Side-chain changes in a minibinder against bacterial thioredoxin

The starting design was a 76-residue minibinder that laid two helices against bacterial thioredoxin. All structures and binding outcomes described here came from computational prediction, and none was measured.

Target sequence: MASPNVIEFSETNFSQEVASGTLVVADFWAPWCGPCRQLSPVIDKIADQYAGKVKVGKVNVDENMELATKYDVATIPRIMLFKGNDQPIFLHVGTIDPTSLTKVIDQNI

Starting binder sequence: SRERRLYKEGKTRLYIIMNNYDGGDEEDMRRAVEYFDRFLNRIKGKISERDLEELKERLREKLDDFYDDVIDELNR

In silico complex, binder last:
């Protein structure tokens, strides 16, 4: 079940969210991607853990192809972190465990 | 143009599917074909029939009988 703290990022809100100054964790995924579904509980846990401190959300690439193209997303899942502008400060391809992701997040808050 | 943008979107969808299809099981690949077919149906009549068939054929060439089986299943 998806966490209520997970933001649905789209072409209509992504620019504003990454420019806000609050750290953004963005998971690029697709419904047909098995490993993306395996990562979902990790994203849910992180969103709950950092509620009110970090913006954690997902970009469905099937619905947001312009974002996928902008960030050259080919292999999914793909995790990007943003803080204050539209250039990511961290990029990870594939699944990632909660401890590793938490460490990166804490270093950039 | 809108037509060029839709064709490029189709190519991007193929690129993502083809880079990730080996990572999924049969159910995942069925979903990928289903989502791609829905996209093709949405752009039918909005790009040339040749370009539409090219996009379709590129995925069919990769997935062979599996593609056709999924499409047949969707048309029931």
């Amino acid at each position: 079940m998806a966490s209520p703290n997970v933001i649905e990022f789209s072409e209509t809100n992504f620019s504003q969210e990454v420019a806000s100054g609050t750290l953004v964790v963005a998971d690029f995924w697709a419904p047909w991607c098995g490993p993306c579904r395996q990562l979902s509980p990790v994203i849910d846990k992180i969103a709950d853990q950092y509620a009110g401190k970090v913006k954690v959300g997902k970009v469905n690439v099937d619905e947001n192809m312009e974002l996928a193209t902008k960030y050259d997303v080919a292999t999914i899942p793909r995790i990007m972190l943003f803080k204050g502008n539209d250039q990511p400060i961290f990029l990870h391809v594939g699944t990632i465990d909660p401890t590793s992701l938490t460490k990166v997040i804490d270093q950039n808050i | 143009s809108r037509e060029r943008r839709l064709y490029k979107e189709g190519k991007t969808r193929l690129y993502i599917i083809m880079n990730n299809y080996d990572g999924g099981d049969e159910e995942d690949m069925r979903r990928a074909v289903e989502y791609f077919d829905r996209f093709l149906n949405r752009i039918k009549g909005k790009i040339s029939e040749r370009d539409l068939e090219e996009l379709k054929e590129r995925l069919r060439e990769k997935l062979d009988d599996f593609y056709d089986d999924v499409i047949d299943e969707l048309n029931r």

Along the binder's first helix, R13 formed a salt bridge with target D62, I16 lay among target W32, V61 and M65, and N20 hydrogen-bonded to the target backbone at A74 and I76. The second helix also covered target W32, and its D28 paired with target R37.

1. Applied to the starting binder, I16E was predicted to be severely detrimental to binding. Isoleucine had rested against target W32, V61 and M65, whereas the mutant could not be placed reliably. Burying a carboxylate among these nonpolar groups was probably too costly. The starting design remained the current lead.

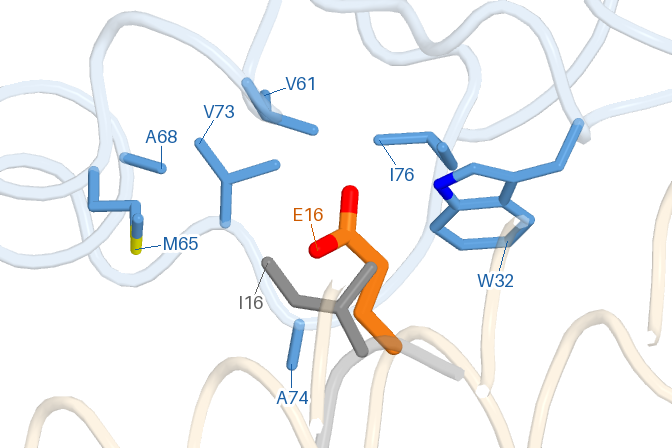
Binder change I16E beside target W32, V61 and M65, with the old side chain gray, the new one orange and target residues blue. These views use one predicted model apiece and draw its polar contacts as dashes; the text counts only contacts that most of the models share.

2. With N20L and R31L engineered in together, the target was expected to find the binder a tighter partner. L20 gave up asparagine's backbone hydrogen bonds and lay against target W32 and C33, while binder N19 gained a bond to the backbone of target A74. L31 still touched target W32 but no longer put a positive charge near target R37, plausibly relieving repulsion. The comparison did not separate the two changes, and both were carried forward.

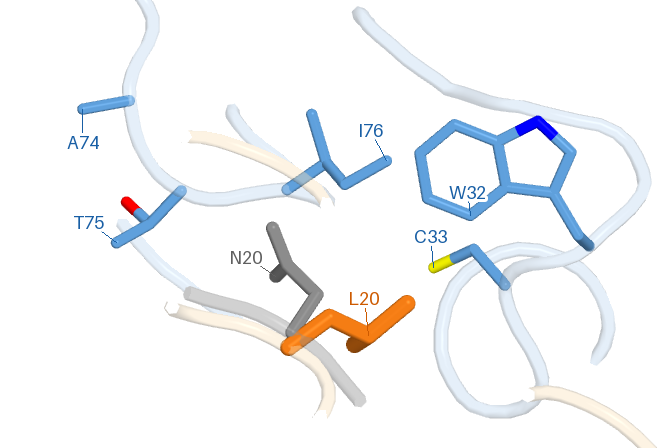
Binder change N20L with target W32, C33, A74, T75 and I76.

3. In the model, R13K appeared to leave the binder worse at binding than the current lead. Lysine preserved the salt bridge to target D62 and the contact with target M65, but lost arginine's packing and backbone hydrogen bond at D62. Charge alone seemed unable to replace arginine, and the change was dropped.

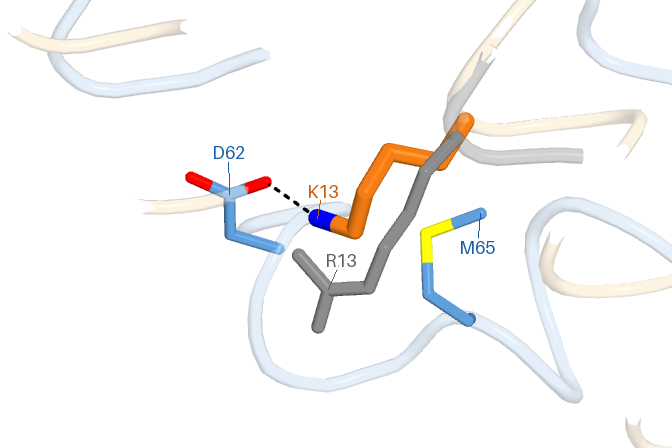
Binder change R13K with target D62 and M65.

4. I16W was predicted to be detrimental to binding. Tryptophan reached target V61 and A68 and bonded to the backbone of target V73, but binder T12 and N19 lost their hydrogen bonds to target T69 and A74. The bulky ring may have displaced its neighbours, and isoleucine was retained.

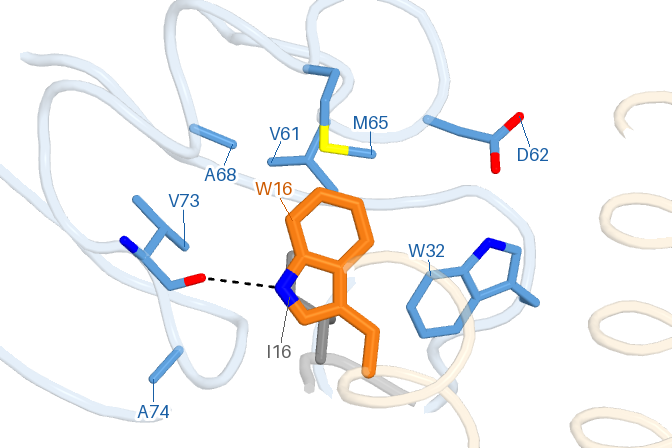
Binder change I16W among target W32, V61, M65, A68 and V73.

5. R13H gave the target what was computed to be a tighter partner. Histidine stayed against target M65 while giving up arginine's interactions with target D62. Binder T12 gained packing against target A68 and T69, and binder E9 against target E66, although the second helix lost some contact. The compact ring perhaps let the first helix settle more closely. This mutant became the current lead.

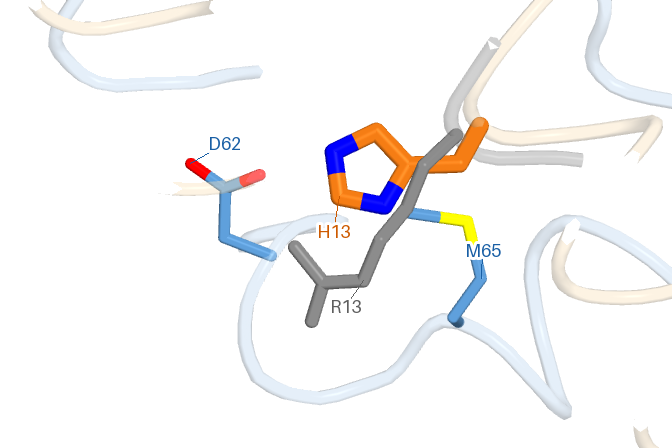
Binder change R13H with target D62 and M65.

6. As modelled, G24M left the binder better at binding. The loop glycine had made no stable contact, whereas methionine reached target W32. Its flexible, nonpolar side chain probably covered more of the indole ring, and the change was kept.

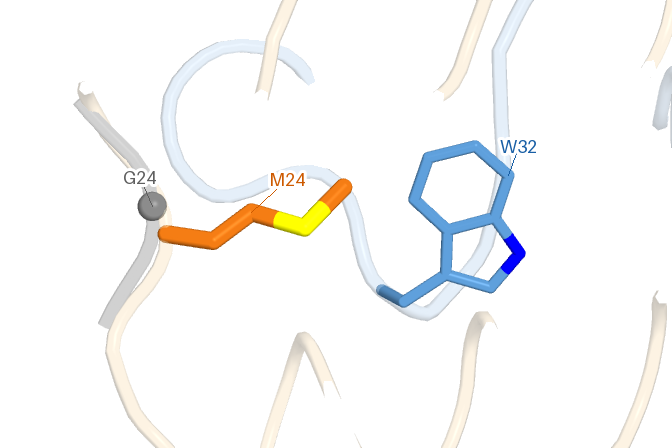
Binder change G24M with target W32.

7. Applied to the current lead, N19L was predicted to harm binding. Asparagine had hydrogen-bonded to the backbone of target A74 and touched target T75. Leucine merely leaned on A74, which suggested that nonpolar contact was a poor substitute for the bond. The mutant was set aside.

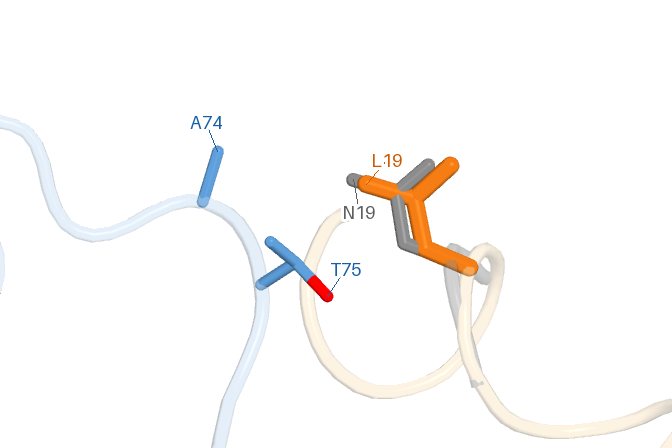
Binder change N19L with target A74 and T75.

8. With N19I instead, the binder was expected to be a far looser partner. No dependable bound arrangement emerged, and asparagine stayed. Like leucine, isoleucine has no side-chain group to bond with target A74, and its branching close to the helix backbone may have added a steric penalty.

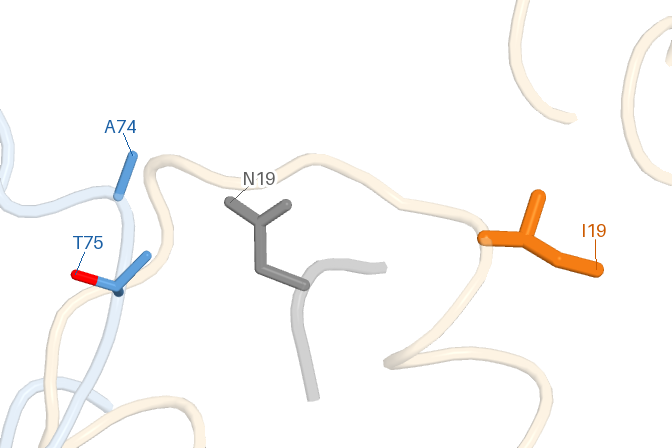
Binder change N19I, laid onto the earlier design's pose, with target A74 and T75.

9. In the model, E9L appeared to make the binder worse at binding. Leucine touched target M65, E66 and T69, as glutamate had, and removed a like-charge pairing with E66. The contacts therefore did not explain the loss. Glutamate was retained.

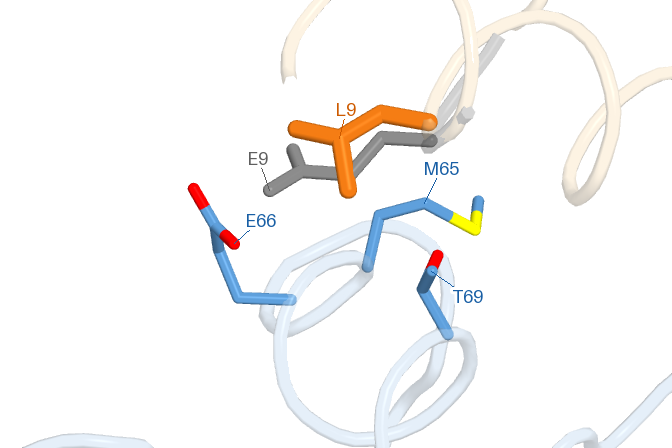
Binder change E9L with target M65, E66 and T69.

10. The reversion L20N was predicted to benefit binding. Leucine had lain against target W32, C33 and I76, while asparagine kept the W32 contact and restored the hydrogen bond to the I76 backbone. This suggested that R31L had driven the gain in the second mutant, although the binder had changed in the meantime. Asparagine was carried forward.

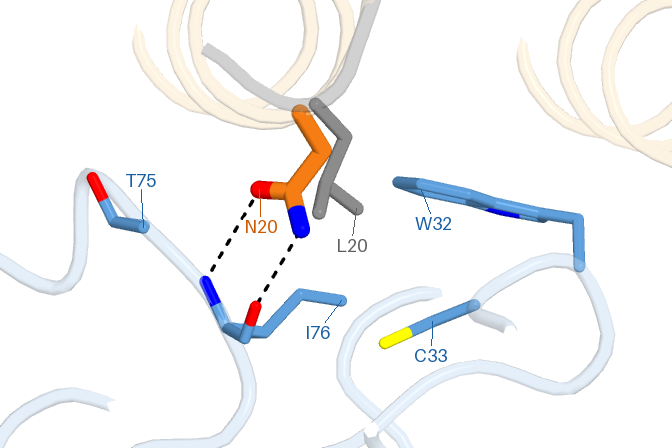
Binder change L20N with target W32, C33, T75 and I76.

11. Once D28Y was introduced, the target was expected to find the binder a much looser partner. Aspartate had touched target W32 and formed a salt bridge with target R37, but the mutant had no trustworthy placement. Lost charge pairing, added bulk or both could have been responsible. The current lead stood.

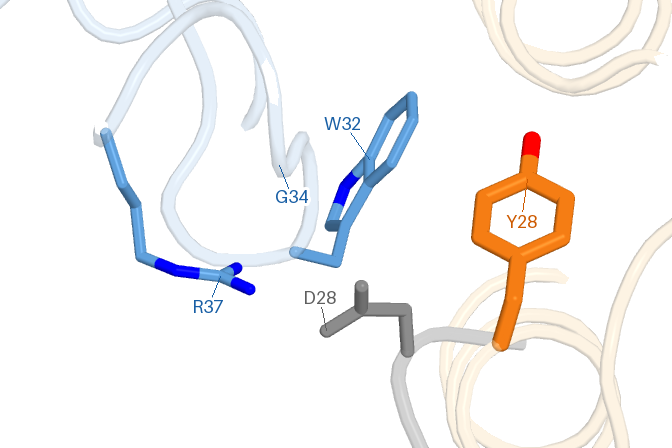
Binder change D28Y with target W32, G34 and R37.

12. H13F left modelled binding no better or worse. Phenylalanine held the contact with target M65 but lacked the hydrogen bond that histidine by then made to target D62. A ring against M65 seemed to matter more than that bond. Histidine stayed.

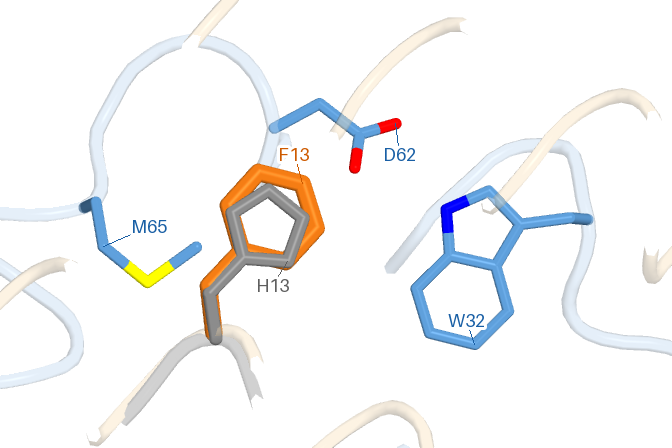
Binder change H13F with target W32, D62 and M65.

13. Applied together, Y15R and Y35A were predicted to be beneficial. Binder Y15 had only grazed target A74, whereas arginine packed against it and formed a salt bridge with target D72. A35 kept tyrosine's contact with target D62, and binder R38 and R42 gained salt bridges to target E63, perhaps because the smaller residue let the second helix approach. Neither change could be credited alone, and both entered the current lead.

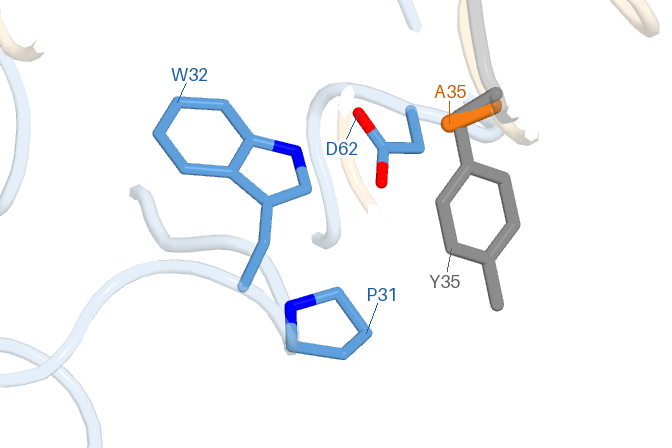
Binder change Y35A with target P31, W32 and D62.

14. With I16V, the binder was computed to be an essentially unchanged partner. Valine kept contact with target W32, A74 and I76 but fell short of target V61 and V73. The site apparently tolerated a slightly smaller aliphatic group. Isoleucine was kept.

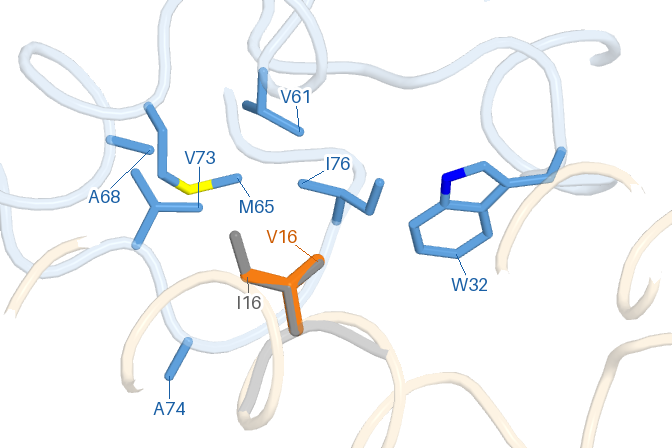
Binder change I16V among target W32, V61, V73, A74 and I76.

15. In the model, I17F with N20H appeared to leave binding about the same. F17 lost isoleucine's contact with target W32. H20 preserved asparagine's bond to the backbone of target I76 and added packing against target T75 and I76. Opposing effects may have cancelled, and neither change was adopted.

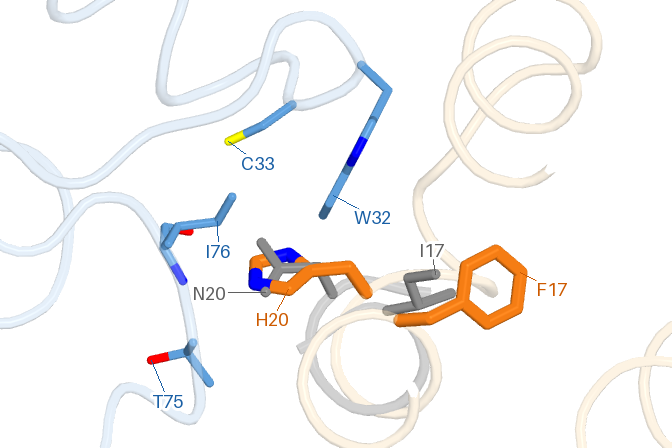
Binder changes N20H and I17F with target W32, C33, T75 and I76.

16. R15E combined with L31V was predicted to be neutral for binding. E15 lost the salt bridge to target D72 but still touched target A74, and V31 remained on target W32. Unless valine compensated, that bridge probably contributed little. The current lead was unchanged.

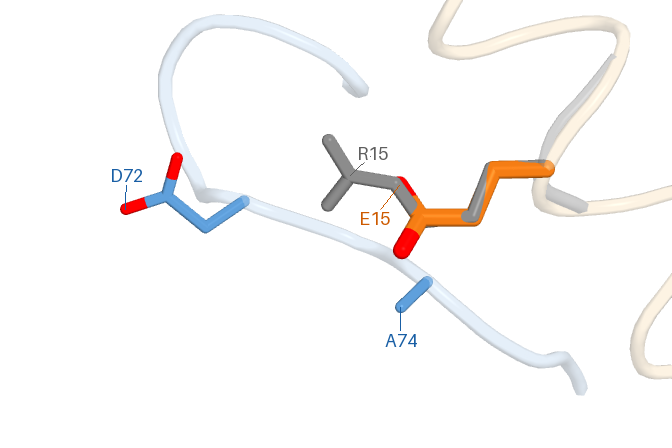
Binder change R15E with target D72 and A74.

17. With N41D engineered in, the target was expected to find the binder neither tighter nor looser. Neither side chain steadily touched the target, and the loss of the bridge between binder R38 and target E63 had no evident cost. The change was not kept.

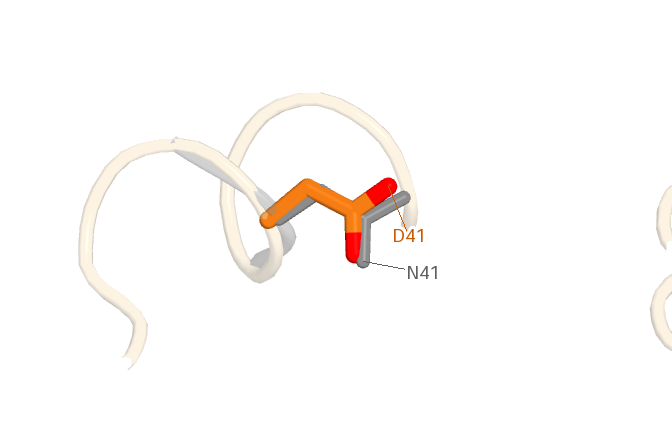
Binder change N41D, with no target residue near enough to be drawn.

18. As modelled, A32Y left the binder no better or worse at binding. Tyrosine, like alanine, rested on target W32. Binder N20 gained a hydrogen bond to target T75, while losses elsewhere, including the bridge from binder R42 to target E63, possibly offset it. Alanine was retained.

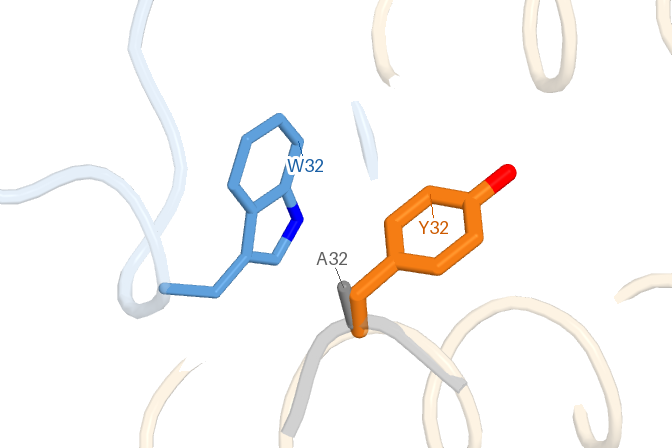
Binder change A32Y with target W32.

The best design overall was the thirteenth mutant, which differed from the start by R13H, Y15R, G24M, R31L and Y35A. It was predicted to bind far better than the starting design, with a confidently modelled interface.

Final binder sequence: SRERRLYKEGKTHLRIIMNNYDGMDEEDMRLAVEAFDRFLNRIKGKISERDLEELKERLREKLDDFYDDVIDELNR

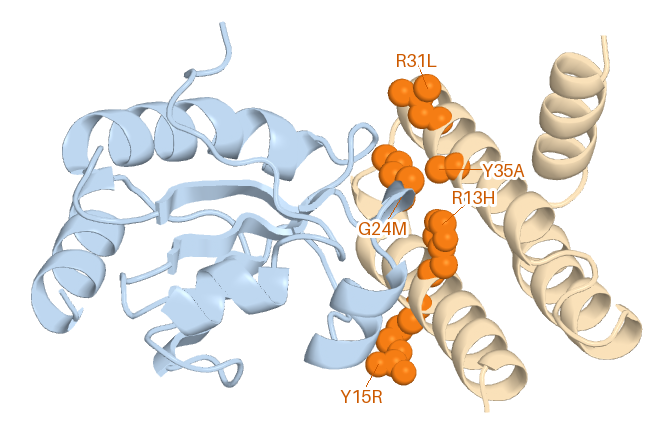
The whole final complex, with the target pale blue, the binder pale orange and side chains that differ from the start as orange spheres.

Taken together, the predictions favored a binder that surrounded target W32 with nonpolar side chains, including isoleucine or valine at position 16, methionine at 24 and an aliphatic residue at 31. They also favored hydrogen bonds from binder N19 and N20 to the target backbone at A74 and I76, aspartate at 28 opposite target R37, and histidine or phenylalanine at 13 against target M65. Arginine at 15 and alanine at 35 were favored as a pair, although individual salt bridges to target D72 and E63 appeared dispensable. The predictions argued against glutamate or tryptophan at binder position 16, aliphatic residues at 19, leucine at 9 or 20, lysine at 13 and tyrosine at 28.